# Design review of a nanobody against a Mycoplasmopsis cynos DAK2 domain-containing protein

The target was a DAK2 domain-containing protein from Mycoplasmopsis cynos, possibly a single domain of the full protein.

Target sequence: MNTKVGGASVPLYGMSFMKAAAAFKNSEYIDFQNFKEFVANFAKNLQILGKVQLNEKTMYDVWNPFCTKLSEFNEINLEAKNELLEYLQYLVAQTKDMMATKGRASYLKERSIGAIDPGSFSTGIILKNFLKEL

Starting nanobody (VHH): EVQLQASGGGLVQAGGSLRLSCAASGSISDFNDLAWYRQSPGKERELVAKSVGKYINYADSVKGRFTISNDAAKNTVDLQMNSLKPEDTAVYYCNAARNDLLADEFLDYDVWGQGTQVTVSS

Computed backbone of the complex, before any changes:
Amino acid sequence: MNTKVGGASVPLYGMSFMKAAAAFKNSEYIDFQNFKEFVANFAKNLQILGKVQLNEKTMYDVWNPFCTKLSEFNEINLEAKNELLEYLQYLVAQTKDMMATKGRASYLKERSIGAIDPGSFSTGIILKNFLKEL
Amino acid sequence: EVQLQASGGGLVQAGGSLRLSCAASGSISDFNDLAWYRQSPGKERELVAKSVGKYINYADSVKGRFTISNDAAKNTVDLQMNSLKPEDTAVYYCNAARNDLLADEFLDYDVWGQGTQVTVSS
Repeated sequence: MNTKVGGASVPLYGMSFMKAAAAFKNSEYIDFQNFKEFVANFAKNLQILGKVQLNEKTMYDVWNPFCTKLSEFNEINLEAKNELLEYLQYLVAQTKDMMATKGRASYLKERSIGAIDPGSFSTGIILKNFLKEL
Repeated sequence: EVQLQASGGGLVQAGGSLRLSCAASGSISDFNDLAWYRQSPGKERELVAKSVGKYINYADSVKGRFTISNDAAKNTVDLQMNSLKPEDTAVYYCNAARNDLLADEFLDYDVWGQGTQVTVSS
């Protein structure tokens, strides 16, 4: 049975977070390398557990492209941080124009267009706060 | 309150060009998400071009032909439309939104301009 994901569901988000947190188990603090691993693990687990694809108006539309963008940087400095934050804002804003294909919002079809995806917004806040600590 | 006014529409032959301009009554630099949408009769409004900071997204159908830009001196967001096709015939609307994740204020607030008609004859 395929479990649909529409925005953030607590069980899916919790399991993805727990699996992603493995990136930090050998470190006393978050650094850029384990942050990149965390994001990659989270995106992978969302895809596997939620069976989502890009452009379906879910938090995956932020986690996955952000993971790709992070891989373009070998180190984190102020310029990289600012570029990543600007890209993050762009990713969240893009969900406004997507049609939801998962969860309760999918019954709205074209009417789901025009609003920022709540799960993507929450993802934006989380990733922004991680970036601020680096 | 900021108000948007779109202009520059009209009738043009296929292959021609038009430049749409969206003037704001207040500072357009207060908005992070600047966009043009279009709507053909019987269809839903669709995104044509969106600018969020330096990042720009175009609909596949207009990529390479249309360019969105803003002009802080004129307080406008513009859409340059080249190589126009009959399929581009629509009412075009500009949109500005305040989506500022960096300020911890994710406002679901935007402003729409009145539409301007673009008609491309074959």

The site was mostly helical, comprising target Lys69, a stretch from Glu83 to Asp97 and another from Pro118 to Lys128, plus loop residues Gly114 and Ile116. Numbering is sequential along each chain and follows no antibody scheme.

Nothing was tested at the bench, and all structures and effects on binding were model predictions. Each mutant was made from the best design so far, called the parent.

## 1. N57Q

Binder Asn57, in CDR2, only grazed target Tyr90 and Gln94. Once N57Q was introduced, predicted binding became neither tighter nor weaker. The longer amide made the same marginal contacts, apparently adding nothing, and the parent was kept.

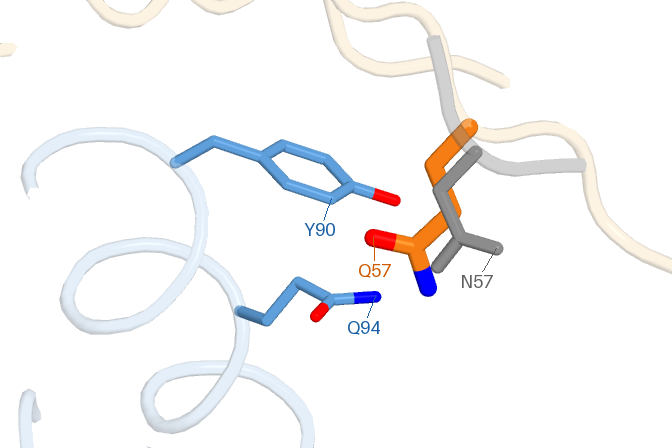
N57Q beside target Tyr90 and Gln94, with the old side chain in gray, the new one in orange and target residues in blue. In every panel, a dashed line is a polar contact in that particular model; the text goes by what most predictions agree on, which may be fewer bonds.

## 2. D100E

Binder Asp100, in CDR3, scarcely reached target Gln89. D100E was expected to leave affinity intact. The glutamate rested against target Phe121, but binder Leu102 lost target Leu85, perhaps an even trade. The mutation was not retained.

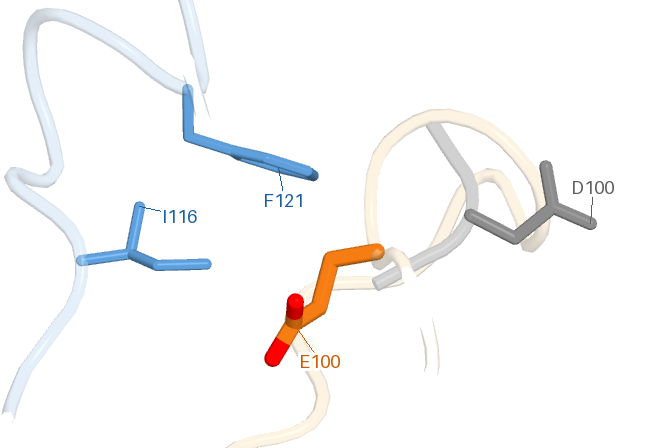
D100E near target Ile116 and Phe121, with the old binder overlaid on the new pose.

## 3. A97M

Binder Ala97, in CDR3, brushed target Lys96. The A97M mutant's computed binding was on par with the parent's. Methionine packed against target Lys96 and Ile116, while binder Lys50 lost its hydrogen bond to the target Ala93 backbone and sat near the like-charged Lys96. These effects may have cancelled, and the parent stood.

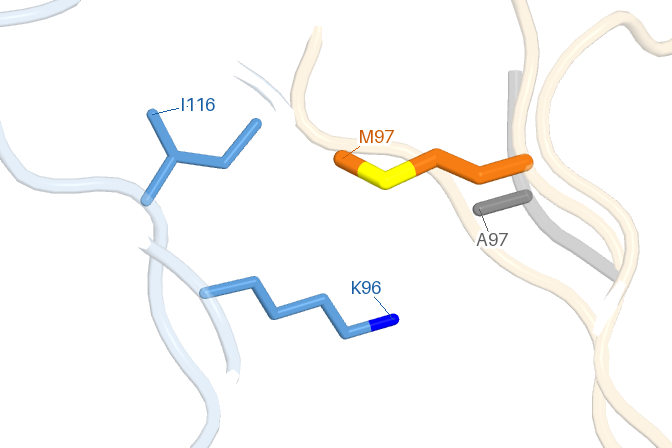
A97M with target Lys96 and Ile116.

## 4. N32I

Binder Asn32, in CDR1, made glancing contact with target Gln89. Were the binder to take on N32I, the predicted result would be no change in binding. Isoleucine was equally peripheral, which probably explained the indifference, and it was not carried forward.

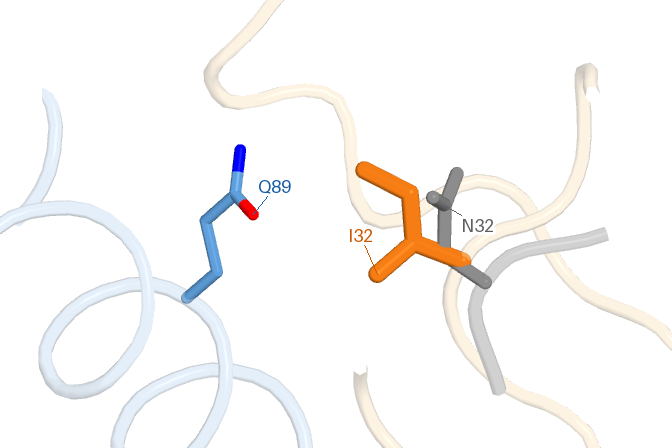
N32I next to target Gln89.

## 5. D104G

Binder Asp104, in CDR3, formed a salt bridge with target Lys128. With D104G in place, the nanobody was modelled as binding about as tightly as before. Glycine only skimmed target Ile125 and Lys128, suggesting that the bridge was dispensable or that backbone freedom made up for it. Aspartate stayed.

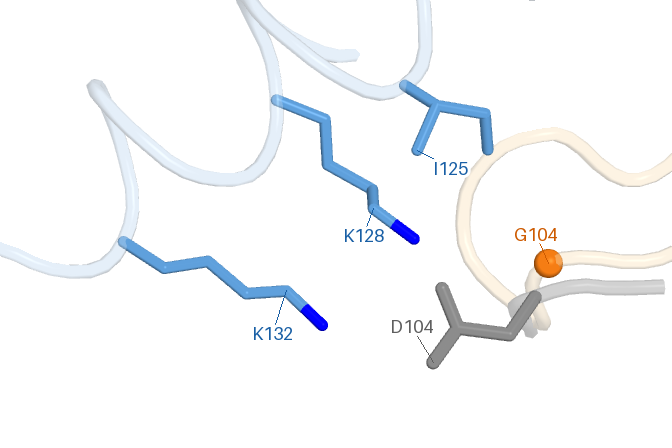
D104G with target Ile125, Lys128 and Lys132.

## 6. F106M

Binder Phe106, in CDR3, lay against target Ile116 and Phe121. F106M was expected to raise affinity, and this mutant became the parent.

Methionine kept both contacts and added target Pro118, plausibly because a flexible chain followed this nonpolar patch better than a rigid ring. Nearby changes may also have helped: binder Asn99 packed against target Gln89 and hydrogen-bonded to its backbone, and binder Asp100 reached target Phe121, although binder Leu102 left target Leu85.

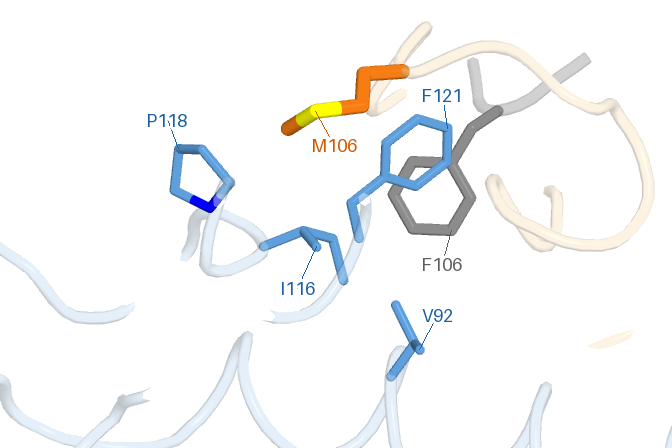
F106M among target Val92, Ile116, Pro118 and Phe121.

## 7. Y55F

Binder Tyr55, in CDR2, hydrogen-bonded to target Lys69 and Glu83 and leaned on Glu86, Tyr87 and Tyr90. The Y55F mutant's predicted binding was stronger than the parent's, making it the new parent, with F106M retained.

Phenylalanine gave up the hydrogen bonds but packed against all of those residues. The hydroxyl's bonds may not have repaid the cost of removing it from water.

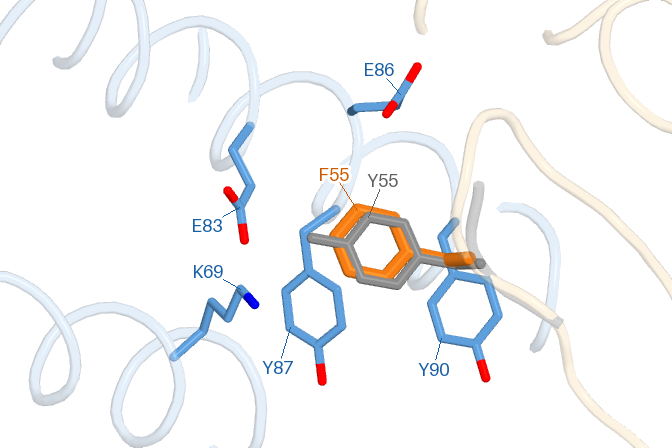
Y55F with target Lys69, Glu83, Glu86, Tyr87 and Tyr90.

## 8. L101K

Binder Leu101, in CDR3, nestled among target Leu88, Gln89, Gly124, Ile125 and Lys128, its backbone hydrogen-bonded to that lysine. Taking on L101K would, by prediction, bring a large loss of binding, so the parent was kept.

Only the backbone bond survived at this position. A charge probably could not settle into this largely nonpolar spot next to another lysine. Binder Leu102 took up contacts with target Leu88, Val92 and Phe121, evidently without compensating.

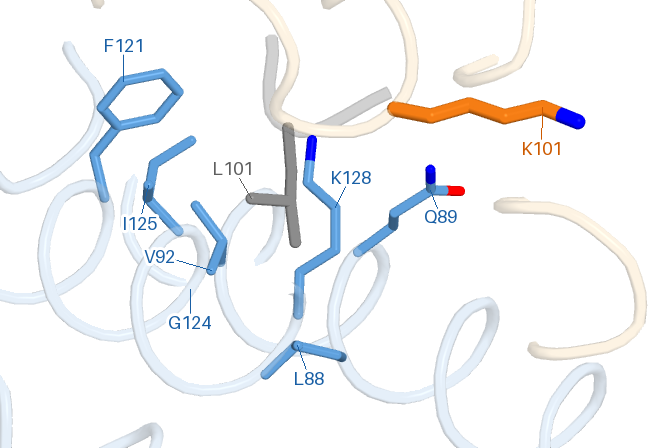
L101K with target Leu88, Gln89, Gly124, Ile125 and Lys128.

## 9. D110F

Binder Asp110, in CDR3, was salt-bridged to target Lys96. Once D110F was introduced, predicted binding became far weaker, and the mutant was dropped. Phenylalanine found no lasting contact. Binder Asp33 paired with target Lys96 instead, but binder Lys50 also sat near that positive charge, so the original pairing was probably hard to replace.

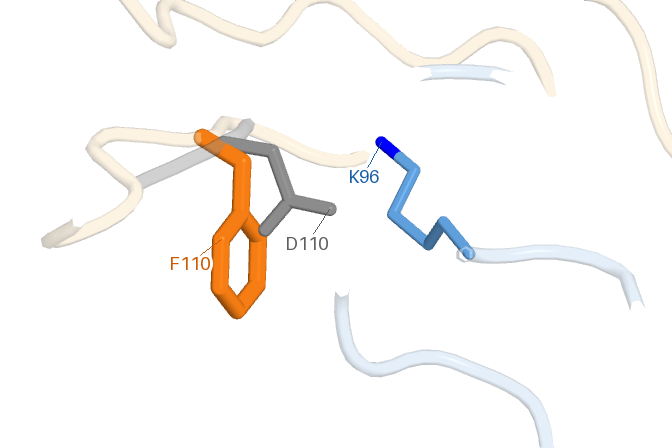
D110F and target Lys96.

## 10. D104V

In this parent, binder Asp104 touched target Ile125 as well as bridging to Lys128. D104V was expected to lower affinity and was set aside.

Valine made no stable contact, and binder Asp100 lost target Phe121. Since glycine had been tolerated in an earlier parent, the missing bridge was an incomplete explanation. A branched side chain may have suited the loop poorly.

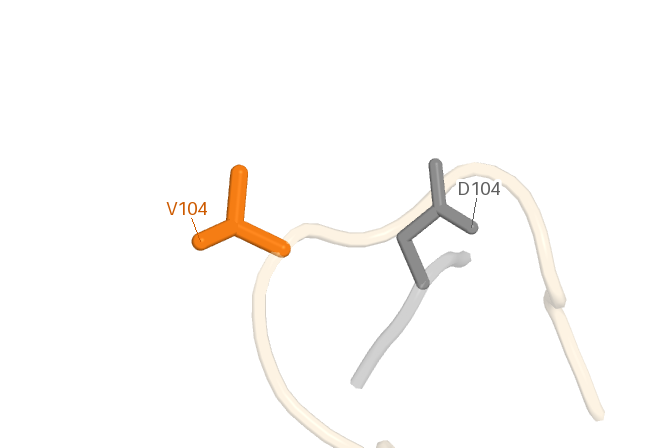
D104V, with the old binder overlaid on the new pose and no target residue near enough to draw.

## 11. V52T

Binder Val52, in CDR2, sat against target Gln89 and Tyr90. The V52T mutant's computed binding was far weaker than the parent's, so valine stayed.

Threonine touched the same residues, though binder Phe55 lost target Glu83 and binder Asn99 shifted its hold on target Gln89. The contacts did not readily explain so large a drop; burying a hydroxyl in place of a methyl may have been costly.

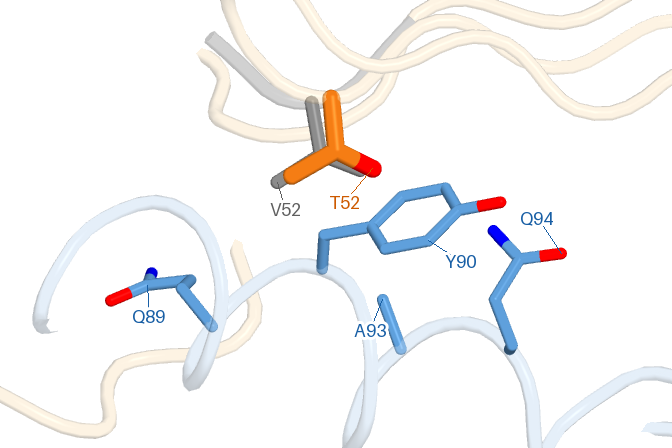
V52T with target Gln89, Tyr90, Ala93 and Gln94.

## 12. F55M

Binder Phe55 contacted target Lys69, Glu83, Glu86, Tyr87 and Tyr90. Were the binder to adopt F55M, the modelled result would be a large loss of binding.

Methionine held only the tyrosines, and binder Lys54 lost its salt bridge to target Glu83 and its backbone hydrogen bond to Glu86. The flat ring probably both covered this surface and positioned its neighbour. The parent was unchanged.

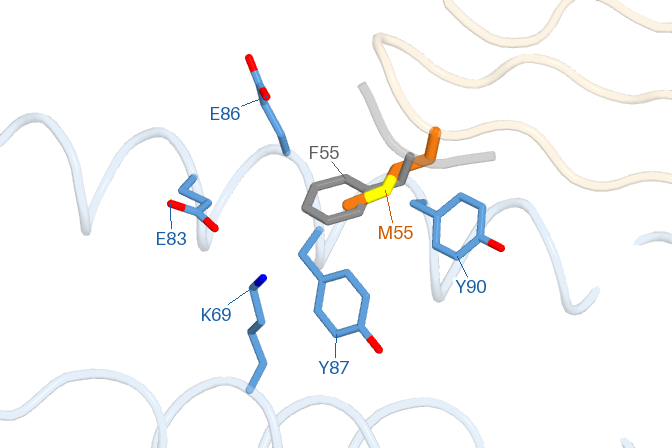
F55M with target Lys69, Glu83, Glu86, Tyr87 and Tyr90.

## 13. A97M

Binder Ala97 still only grazed target Lys96 in the parent carrying F106M and Y55F. Once A97M was introduced here, predicted binding became weaker, and alanine was kept.

Methionine again reached target Lys96 and Ile116, but binder Asn57 and Asn99 lost their hydrogen bonds to target Gln94 and the Gln89 backbone, respectively. The starting design had lacked these bonds, which may be why the same mutation was neutral there.

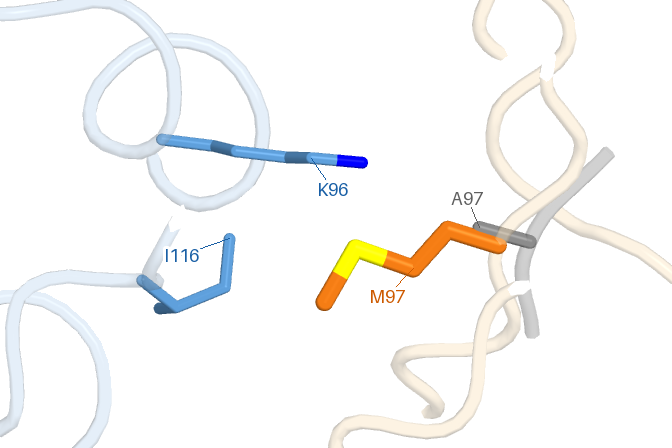
A97M beside target Lys96 and Ile116.

## 14. F55R

The ring of binder Phe55 lay between the target's tyrosines and its charged Lys69, Glu83 and Glu86. F55R was expected to lower affinity sharply and was not adopted.

Arginine kept target Tyr87 and Tyr90 and formed a salt bridge with Glu83, but came close to target Lys69. Repulsion and the missing ring likely outweighed the new pairing.

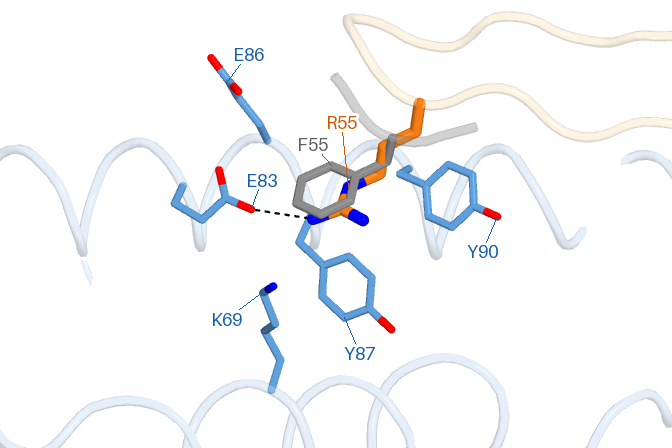
F55R with target Lys69, Glu83, Glu86, Tyr87 and Tyr90.

## 15. F55V

Binder Phe55 spanned the patch from target Lys69 and Glu83 to Tyr90. The F55V mutant's predicted binding was weaker than the parent's, and phenylalanine remained.

Valine retained target Glu86, Tyr87 and Tyr90 but seemed too short for Lys69 and Glu83. Binder Lys54 also lost its salt bridge to target Glu83.

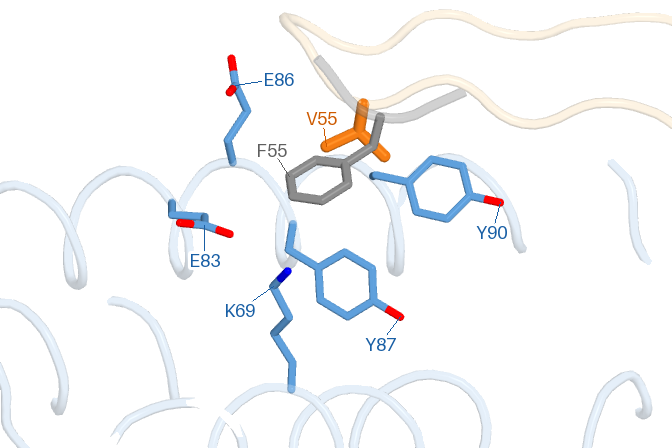
F55V with target Lys69, Glu83, Glu86, Tyr87 and Tyr90.

## 16. D108P

Binder Asp108, in CDR3, lightly touched target Gly114. Were the binder to take on D108P, the predicted result would be a loss of binding, so the parent stood.

Proline had no persistent target contact, and binder Lys54, Phe55 and Asn99 each lost an interaction. Its constrained backbone may have altered the loop and the way the nanobody sat.

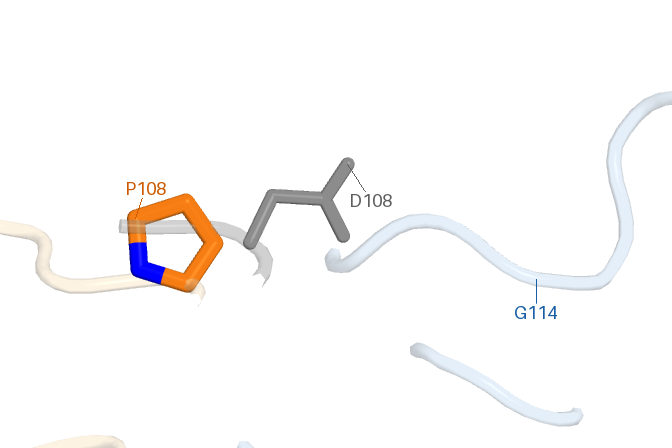
D108P near target Gly114.

## The final design and what the target wants

The best design carried F106M and Y55F and was predicted to bind far better than the start, with a confidently modelled interface.

Final sequence: EVQLQASGGGLVQAGGSLRLSCAASGSISDFNDLAWYRQSPGKERELVAKSVGKFINYADSVKGRFTISNDAAKNTVDLQMNSLKPEDTAVYYCNAARNDLLADEMLDYDVWGQGTQVTVSS

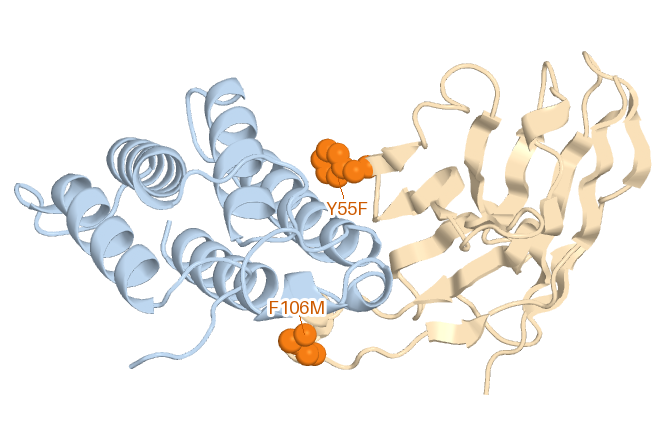
The final complex, with the target in pale blue, the binder in pale orange and the side chains that differ from the start as orange spheres.

The predictions favored nonpolar side chains at the binder's main packing positions: phenylalanine at 55 and valine at 52 around target Tyr90, leucine at 101 between target Leu88 and Ile125, and methionine at 106 against target Ile116, Pro118 and Phe121. They also favored binder Asp110 opposite target Lys96. Binder Tyr37, Leu47 and Lys50 engaged target Asp97, and binder Lys54 paired with target Glu83, but these positions were never varied.

The predictions disfavored lysine at binder position 101, threonine at 52 and every nonaromatic replacement tried at 55. They also argued against valine at 104, proline at 108 and, in the improved parent, methionine at 97. The single changes tried at binder positions 32, 57 and 100 were tolerated without predicted gain.